Scientist: Which surface does the binder cover on this target, a RidA family protein from Pseudomonadota?

Colleague: Mostly one helix face, where alanines and a leucine lie among charged side chains, along with nearby loops and the end of another helix. All structures and outcomes here are computed, and none has been tested by experiment.

Scientist: The target sequence is MSITRYESSAVYSKVTEANGMVFTAGVIPTDLARDVTGQTSEVLAEIDRLLALAGTDKSKVVQATVWLNDIRHRDGMNTAWSAWLGGKDAPARACVEAKLIDPRMLVEISVVAVK

The starting minibinder, 78 residues long, is SVSFEYAVESGSKKDVFIAFAELRNAYENGEMSREEFKRLAEMLRSRLKKLYEESGGSKELESYFVALSRLYNRALNQ

The two are predicted to dock like this:
């Protein structure tokens, strides 16, 4: 078994791949002035990039975890999420509340995809 | 959201990807022809190529360009 790692630092990789499975790190927004819909759109575009690096795409995502700094942001997050899916290939998704690394970060998302 | 014109003319690598995601959504939802999608997506690819060239061939920007190219090809083949 081999593990491929993409965009690694000393403490984590943004993407890992093993046995035809692709795992992203938790992806956080950088433009923290946006509302949760805007921050989610940025995060999902980054997830698209990361999956593409590993040779897969959003249609192959089997599991997603969404952390919100406040669960009341779920509708705003879902606006961007629904646009991203376009009515297709919804993964198994958990959406929960958690304190994120910066209080201005409204959303963090991690996904697992197959190749 | 990031305006398409800003992304093409002045956008960072991140702005290009956000704009591309919006463009693909419009295309996949039937709001844009295949030919218009190709034209606008190529403008975003050209911006990223310019950023790559200005960086002196940054490996990070090369990686972004590869990823965008894969996303573009997938959108056209689906």

How do they meet?

Colleague: From the binder's second helix, Lys14, Arg24 and Glu28 form salt bridges with target Glu42, Asp48 and Lys58, respectively. Its fourth helix rests against target Arg49, Ala52 and Leu53. Each candidate is built on and compared with the reference, the best design so far.

Scientist: What happens with R24N+N29H, in the second helix?

Colleague: The pair is predicted to be neutral, so the reference stays. Asn24 gives up the salt bridge to target Asp48, while His29 settles against target Ala83 and Gly86, where Asn29 only grazes Gly86. The effects may offset each other, or both may be small.

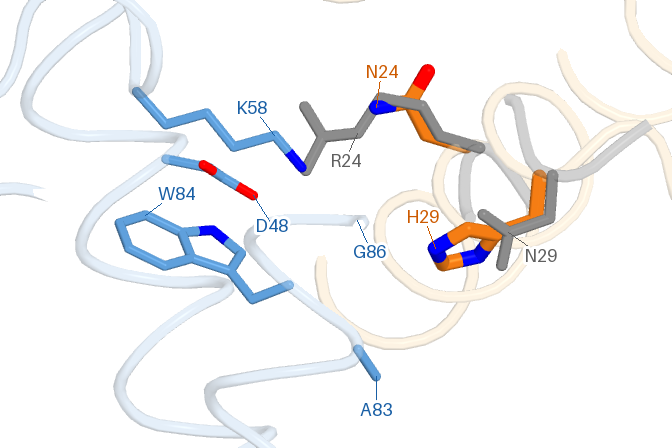
R24N+N29H near target Asp48, Lys58, Ala83 and Gly86, with old side chains gray, new ones orange and target residues blue. Throughout, dashed lines are the polar contacts of just the one model drawn; only those that persist from model to model count as bonds in the text.

Scientist: And R24P?

Colleague: It brings a large predicted loss. Arginine pairs with target Asp48, but with proline the binder has no reliable placement. Proline lacks the backbone hydrogen a helix needs, so it probably distorts the second helix.

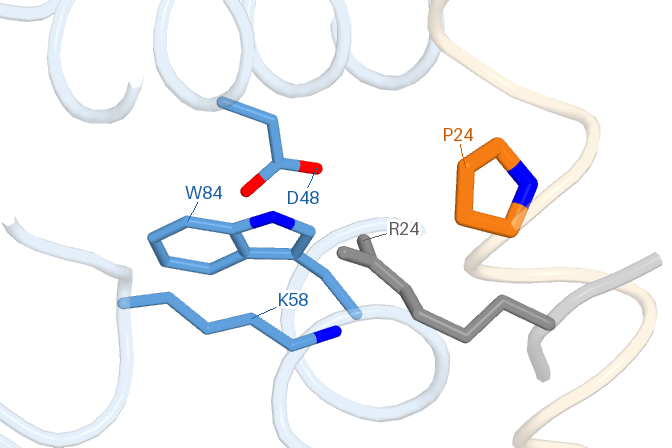
R24P beside target Asp48, Lys58 and Trp84.

Scientist: How does S63F+L71W fare, in the fourth helix?

Colleague: It is predicted to weaken binding greatly. In the reference, Ser63 skims target Glu7, Arg49 and Leu53, and Leu71 lies against Asp48 and Ala52. The candidate cannot be placed with confidence. The rings may be too bulky, though neither can be blamed individually.

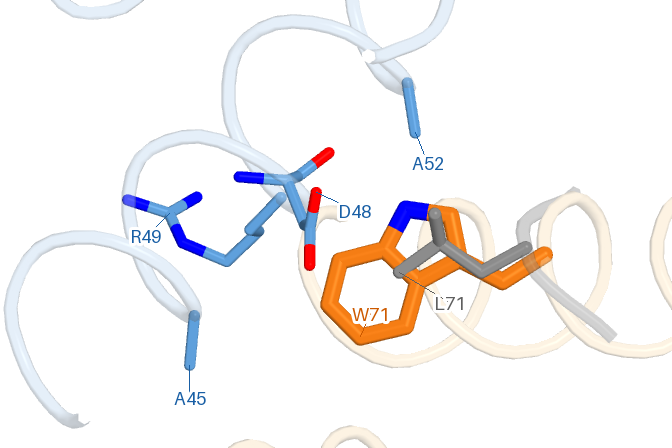
L71W laid onto the earlier design's pose, with target Ala45, Asp48, Arg49 and Ala52.

Scientist: What about R24M?

Colleague: That is a large predicted gain, and it becomes the reference. Arg24 pairs with target Asp48 but also sits near the positive Lys58. Uncharged Met24 only brushes Asp48, and the backbone of binder Ser1 gains a hydrogen bond to target Arg34. Relief of repulsion may help, but the asparagine candidate also removes the charge without a gain, so methionine's greater liking for helices may matter too.

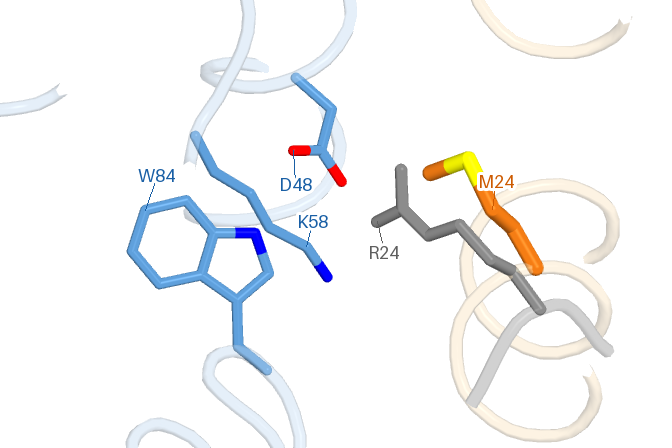
R24M with target Asp48, Lys58 and Trp84.

Scientist: What does N29S+L71K do?

Colleague: The modelled interaction gets much weaker, and no dependable pose emerges. Asn29 has only glancing contact with target Ala83 and Gly86, whereas Leu71 covers Asp48 and Ala52. Putting a charge against that alanine could be costly, but the two substitutions are not separated.

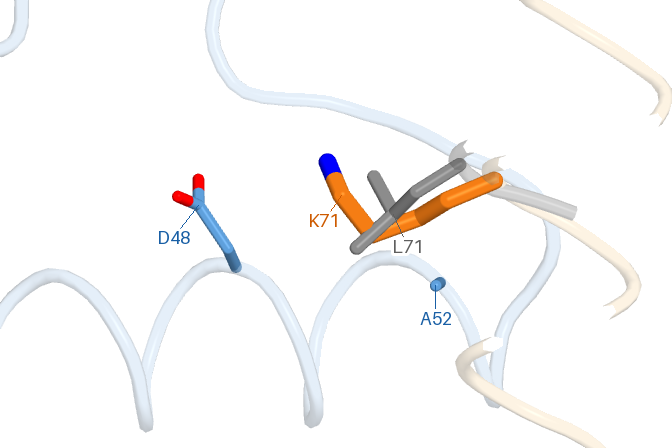
L71K next to target Asp48 and Ala52.

Scientist: And R70M, in the fourth helix?

Colleague: It is predicted to be deleterious. Arg70 hydrogen-bonds to the backbone of target Ala52 and Leu53, at the end of their helix, where exposed carbonyls suit a positive donor. Met70 still leans on Ala52 but cannot make those bonds, and no new contact appears to compensate.

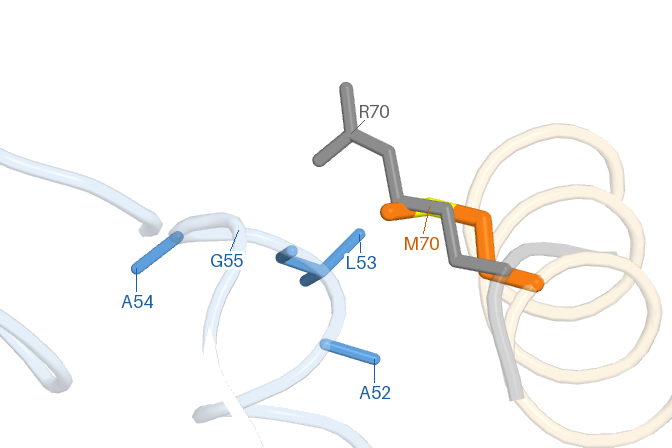
R70M by target Ala52, Leu53, Ala54 and Gly55.

Scientist: How about F17Y+R74N?

Colleague: This candidate shows a predicted loss. Either ring at binder position 17 rests on target Arg49. The shorter Asn74, however, loses arginine's salt bridge to target Asp57 and hydrogen bond to Ser59. Binder Ala21 and Ala67 also lose some packing, although Asn25 gains a hydrogen bond. The missing charge pair is a plausible cause, but it is not isolated.

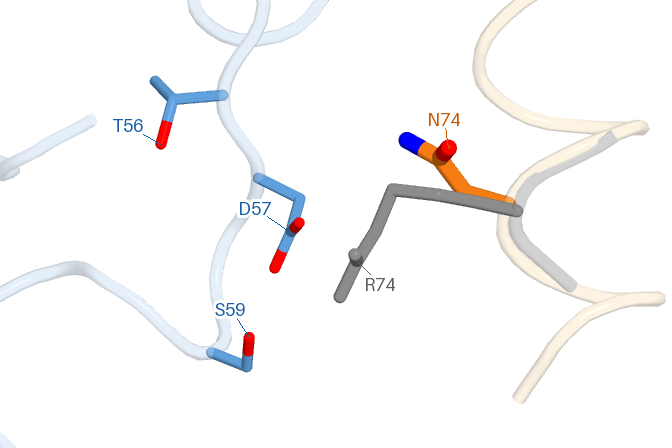
R74N with target Thr56, Asp57 and Ser59.

Scientist: What comes of A21S+Y64F?

Colleague: Binding is predicted to weaken. Ser21 keeps alanine's contact with target Ala45 and adds a hydrogen bond to Asp48, while Phe64 stays on target Arg49 as tyrosine does. These contacts don't explain the loss.

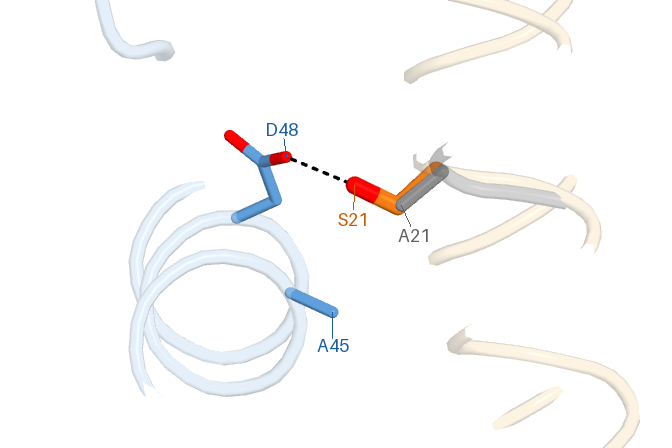
A21S near target Ala45 and Asp48.

Scientist: And Y64F+R70M?

Colleague: The predicted loss is large. Met70 again lacks the bonds to the target backbone, and Phe64 still meets target Arg49. Since R70M alone costs less against the same reference, the Tyr64 hydroxyl seems to contribute, at least in this combination, though no specific contact shows how.

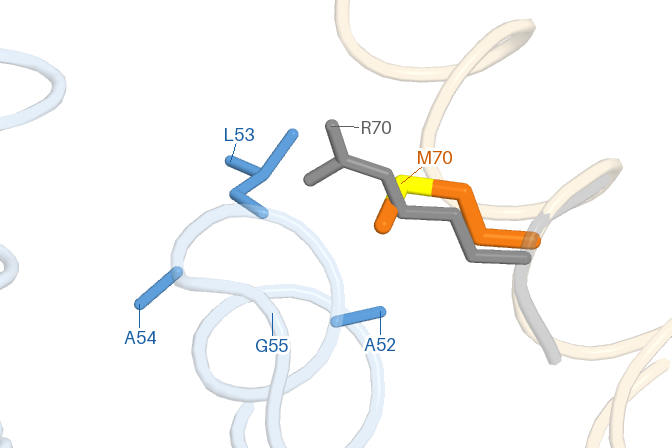
R70M from the paired candidate, with target Ala52, Leu53 and Gly55.

Scientist: What does I18T do, in the second helix?

Colleague: It is predicted to strengthen binding and joins R24M in the reference. Both isoleucine and threonine lie against target Glu42, but now binder Glu22 hydrogen-bonds to target Ser41, and binder Asn25 rests on target Ala83. A smaller, more polar residue may suit its acidic neighbour and let the helix seat better.

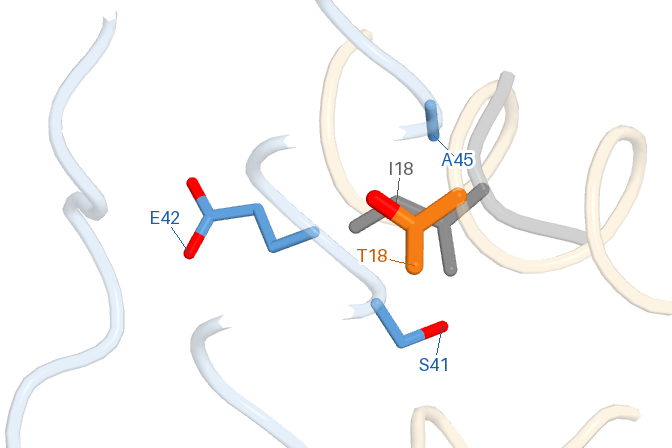
I18T beside target Ser41, Glu42 and Ala45.

Scientist: How does Y64L compare?

Colleague: It is predicted to be strongly deleterious, leaving the binder's position uncertain. Tyr64 lies against target Arg49, and an aromatic face is a good partner for arginine's flat, positive end. Branched leucine probably cannot provide that.

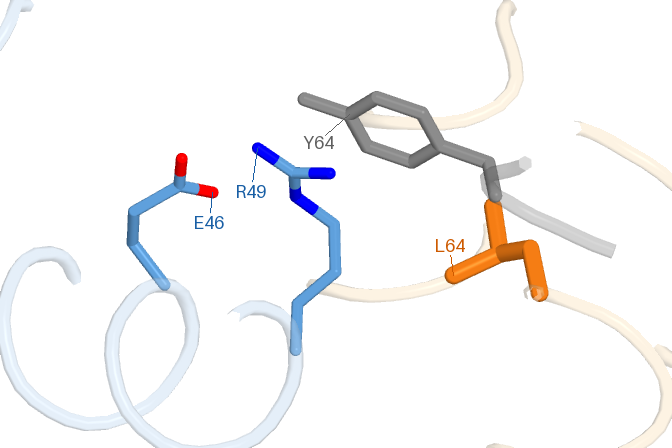
Y64L with target Glu46 and Arg49.

Scientist: And Y64Q?

Colleague: The modelled interaction again gets far weaker, with no trustworthy pose. Glutamine offers polarity but no ring to lay on target Arg49. Together with leucine, this suggests that neither hydrogen bonding nor hydrophobicity alone replaces tyrosine.

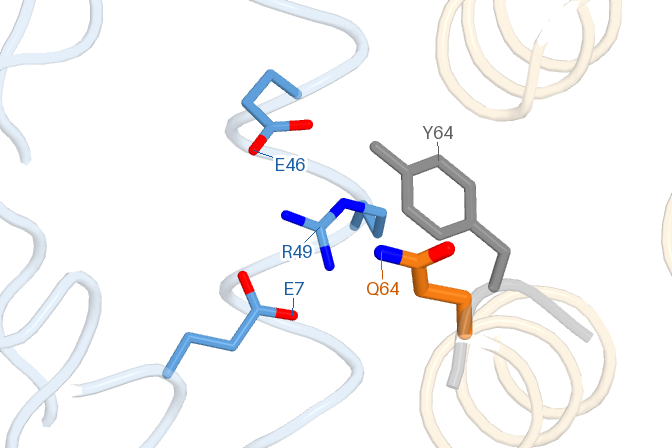
Y64Q near target Glu7, Glu46 and Arg49.

Scientist: What about E28L, in the second helix?

Colleague: Predicted binding is essentially unchanged, and the substitution is not kept. Leu28 loses the salt bridge to target Lys58, while binder Lys14 gains bridges to target Glu42 and Glu46, which may balance it.

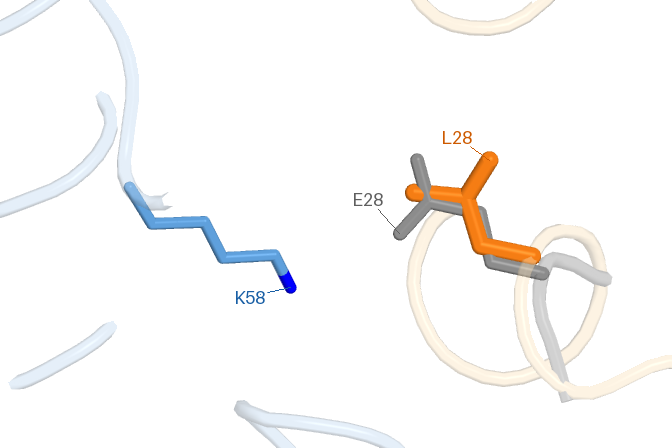
E28L beside target Lys58.

Scientist: What happens with A21I+A67L?

Colleague: There is a large predicted loss, and the complex cannot be modelled reliably. Ala21 faces target Ala45, and Ala67 fits against target Arg49 and Leu53. Alanines let helices approach closely, so either larger side chain might hold them apart.

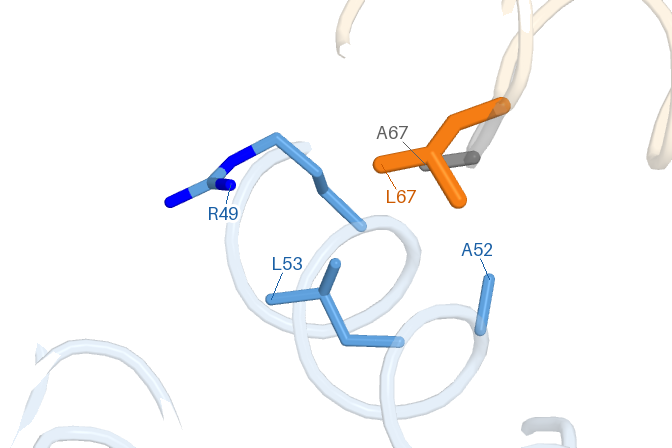
A67L with target Arg49, Ala52 and Leu53.

Scientist: And M24E?

Colleague: It is predicted to weaken binding sharply. Where methionine lightly touches target Asp48, glutamate brings a second negative charge. Binder Glu22 loses its bond to target Ser41, and binder Asn25 loses its hold on target Lys58 and Ala83, suggesting that repulsion unsettles this stretch of helix.

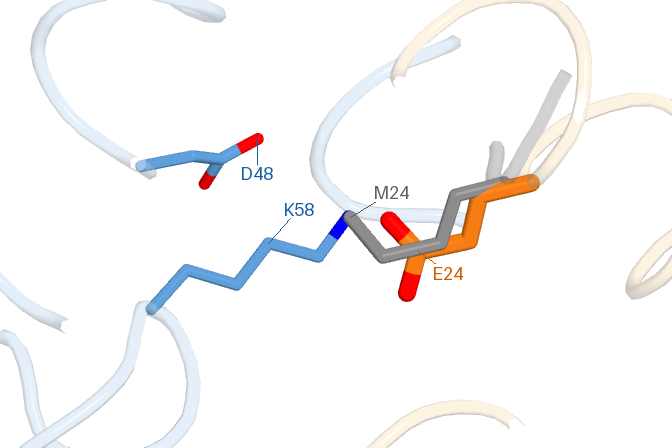
M24E near target Asp48 and Lys58.

Scientist: How does E28A+R70Y fare?

Colleague: The modelled interaction gets much weaker, without a convincing pose. The substitutions remove the side chains that pair with target Lys58 and bond to the backbone of Ala52 and Leu53. Because E28L is tolerated, the bulky Tyr70 is a suspect, but alanine could behave differently from leucine.

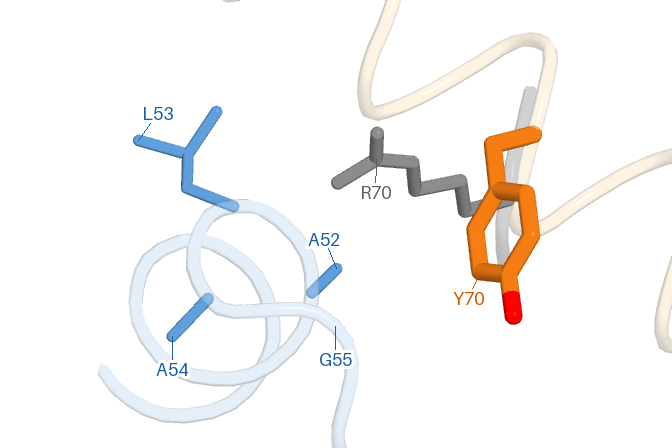
R70Y laid onto the earlier design's pose, with target Ala52, Leu53 and Gly55.

Scientist: What about R70I?

Colleague: It is predicted to be neutral, so Arg70 stays. Ile70 keeps contact with target Ala52 but loses the backbone bonds. Elsewhere, binder Val2 meets target Arg34, Ser63 bonds to target Arg49, and Arg74 trades packing on target Asp57 for a bond to the Thr56 backbone. These may supply the compensation that methionine lacks, though the reference also differs.

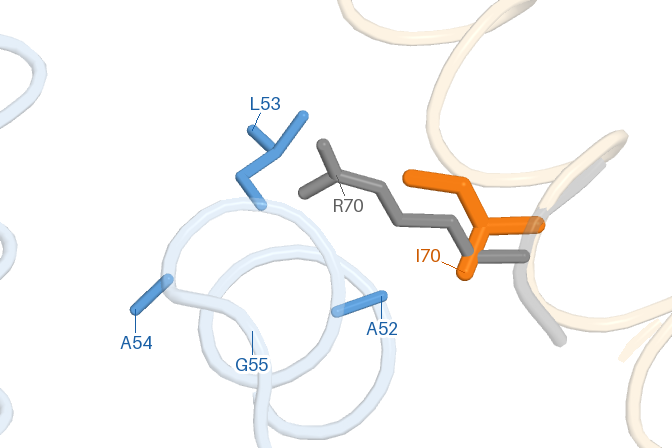
R70I by target Ala52, Leu53, Ala54 and Gly55.

Scientist: And L44A+Y72F, in the third and fourth helices?

Colleague: The pair gives a predicted gain and is carried forward. Neither position has lasting contact with the target before or after, although binder Lys14 gains a salt bridge to target Glu46. A shift in the binder's own packing is possible, but direct contacts offer no explanation, and neither substitution can be credited alone.

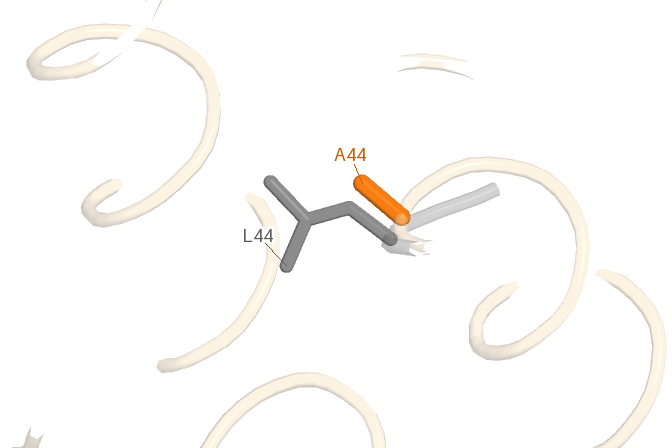
L44A, with no target residue close enough to be drawn.

Scientist: What does A21V do?

Colleague: Binding is predicted to weaken. Val21 touches target Asp48 as well as Ala45, but binder Lys14 loses its contacts with target Thr30 and Glu46, and Thr18 comes off target Glu42. The branched side chain probably acts as a wedge, gaining contact locally at the expense of its neighbours.

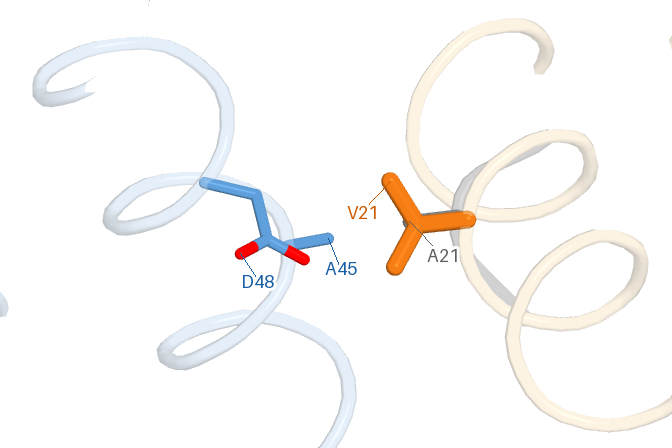
A21V beside target Ala45 and Asp48.

Scientist: Which design is best overall?

Colleague: The one carrying I18T+R24M+L44A+Y72F, with a large predicted gain over the start and a confidently modelled interface. Its sequence is SVSFEYAVESGSKKDVFTAFAELMNAYENGEMSREEFKRLAEMARSRLKKLYEESGGSKELESYFVALSRLFNRALNQ

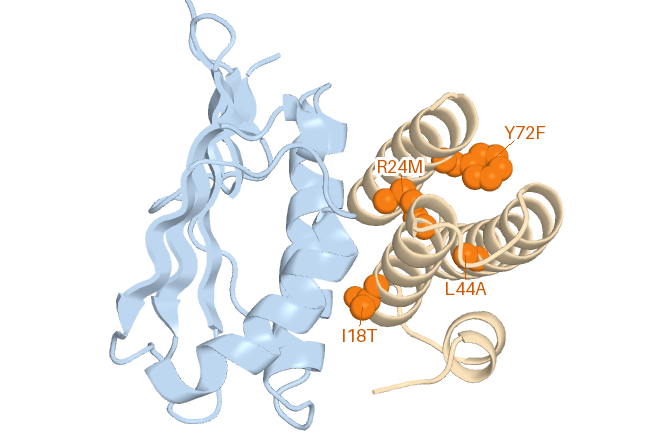
The final complex, with the target pale blue, the binder pale orange and side chains that differ from the start as orange spheres.

Scientist: So what does this target want from a binder?

Colleague: The predictions favor two helices lying close against it. Binder Phe17 and Tyr64 set aromatic rings on target Arg49, with tyrosine preferred at 64. Small Ala21 and Ala67 allow a close approach, and Leu71 covers target Ala52, though the evidence at 17, 67 and 71 comes only from paired substitutions.

Around that centre, they favor threonine at binder position 18 and uncharged methionine at 24, near the target's oppositely charged Asp48 and Lys58. Binder Lys14, Glu22, Glu28 and Arg74 pair with target Glu46, Arg34, Lys58 and Asp57, respectively, and Arg70 caps the target helix, although leucine at 28 or isoleucine at 70 is tolerated. The predictions argue against proline or a charge at 24, losing the ring at 64, and extra bulk where the helices meet.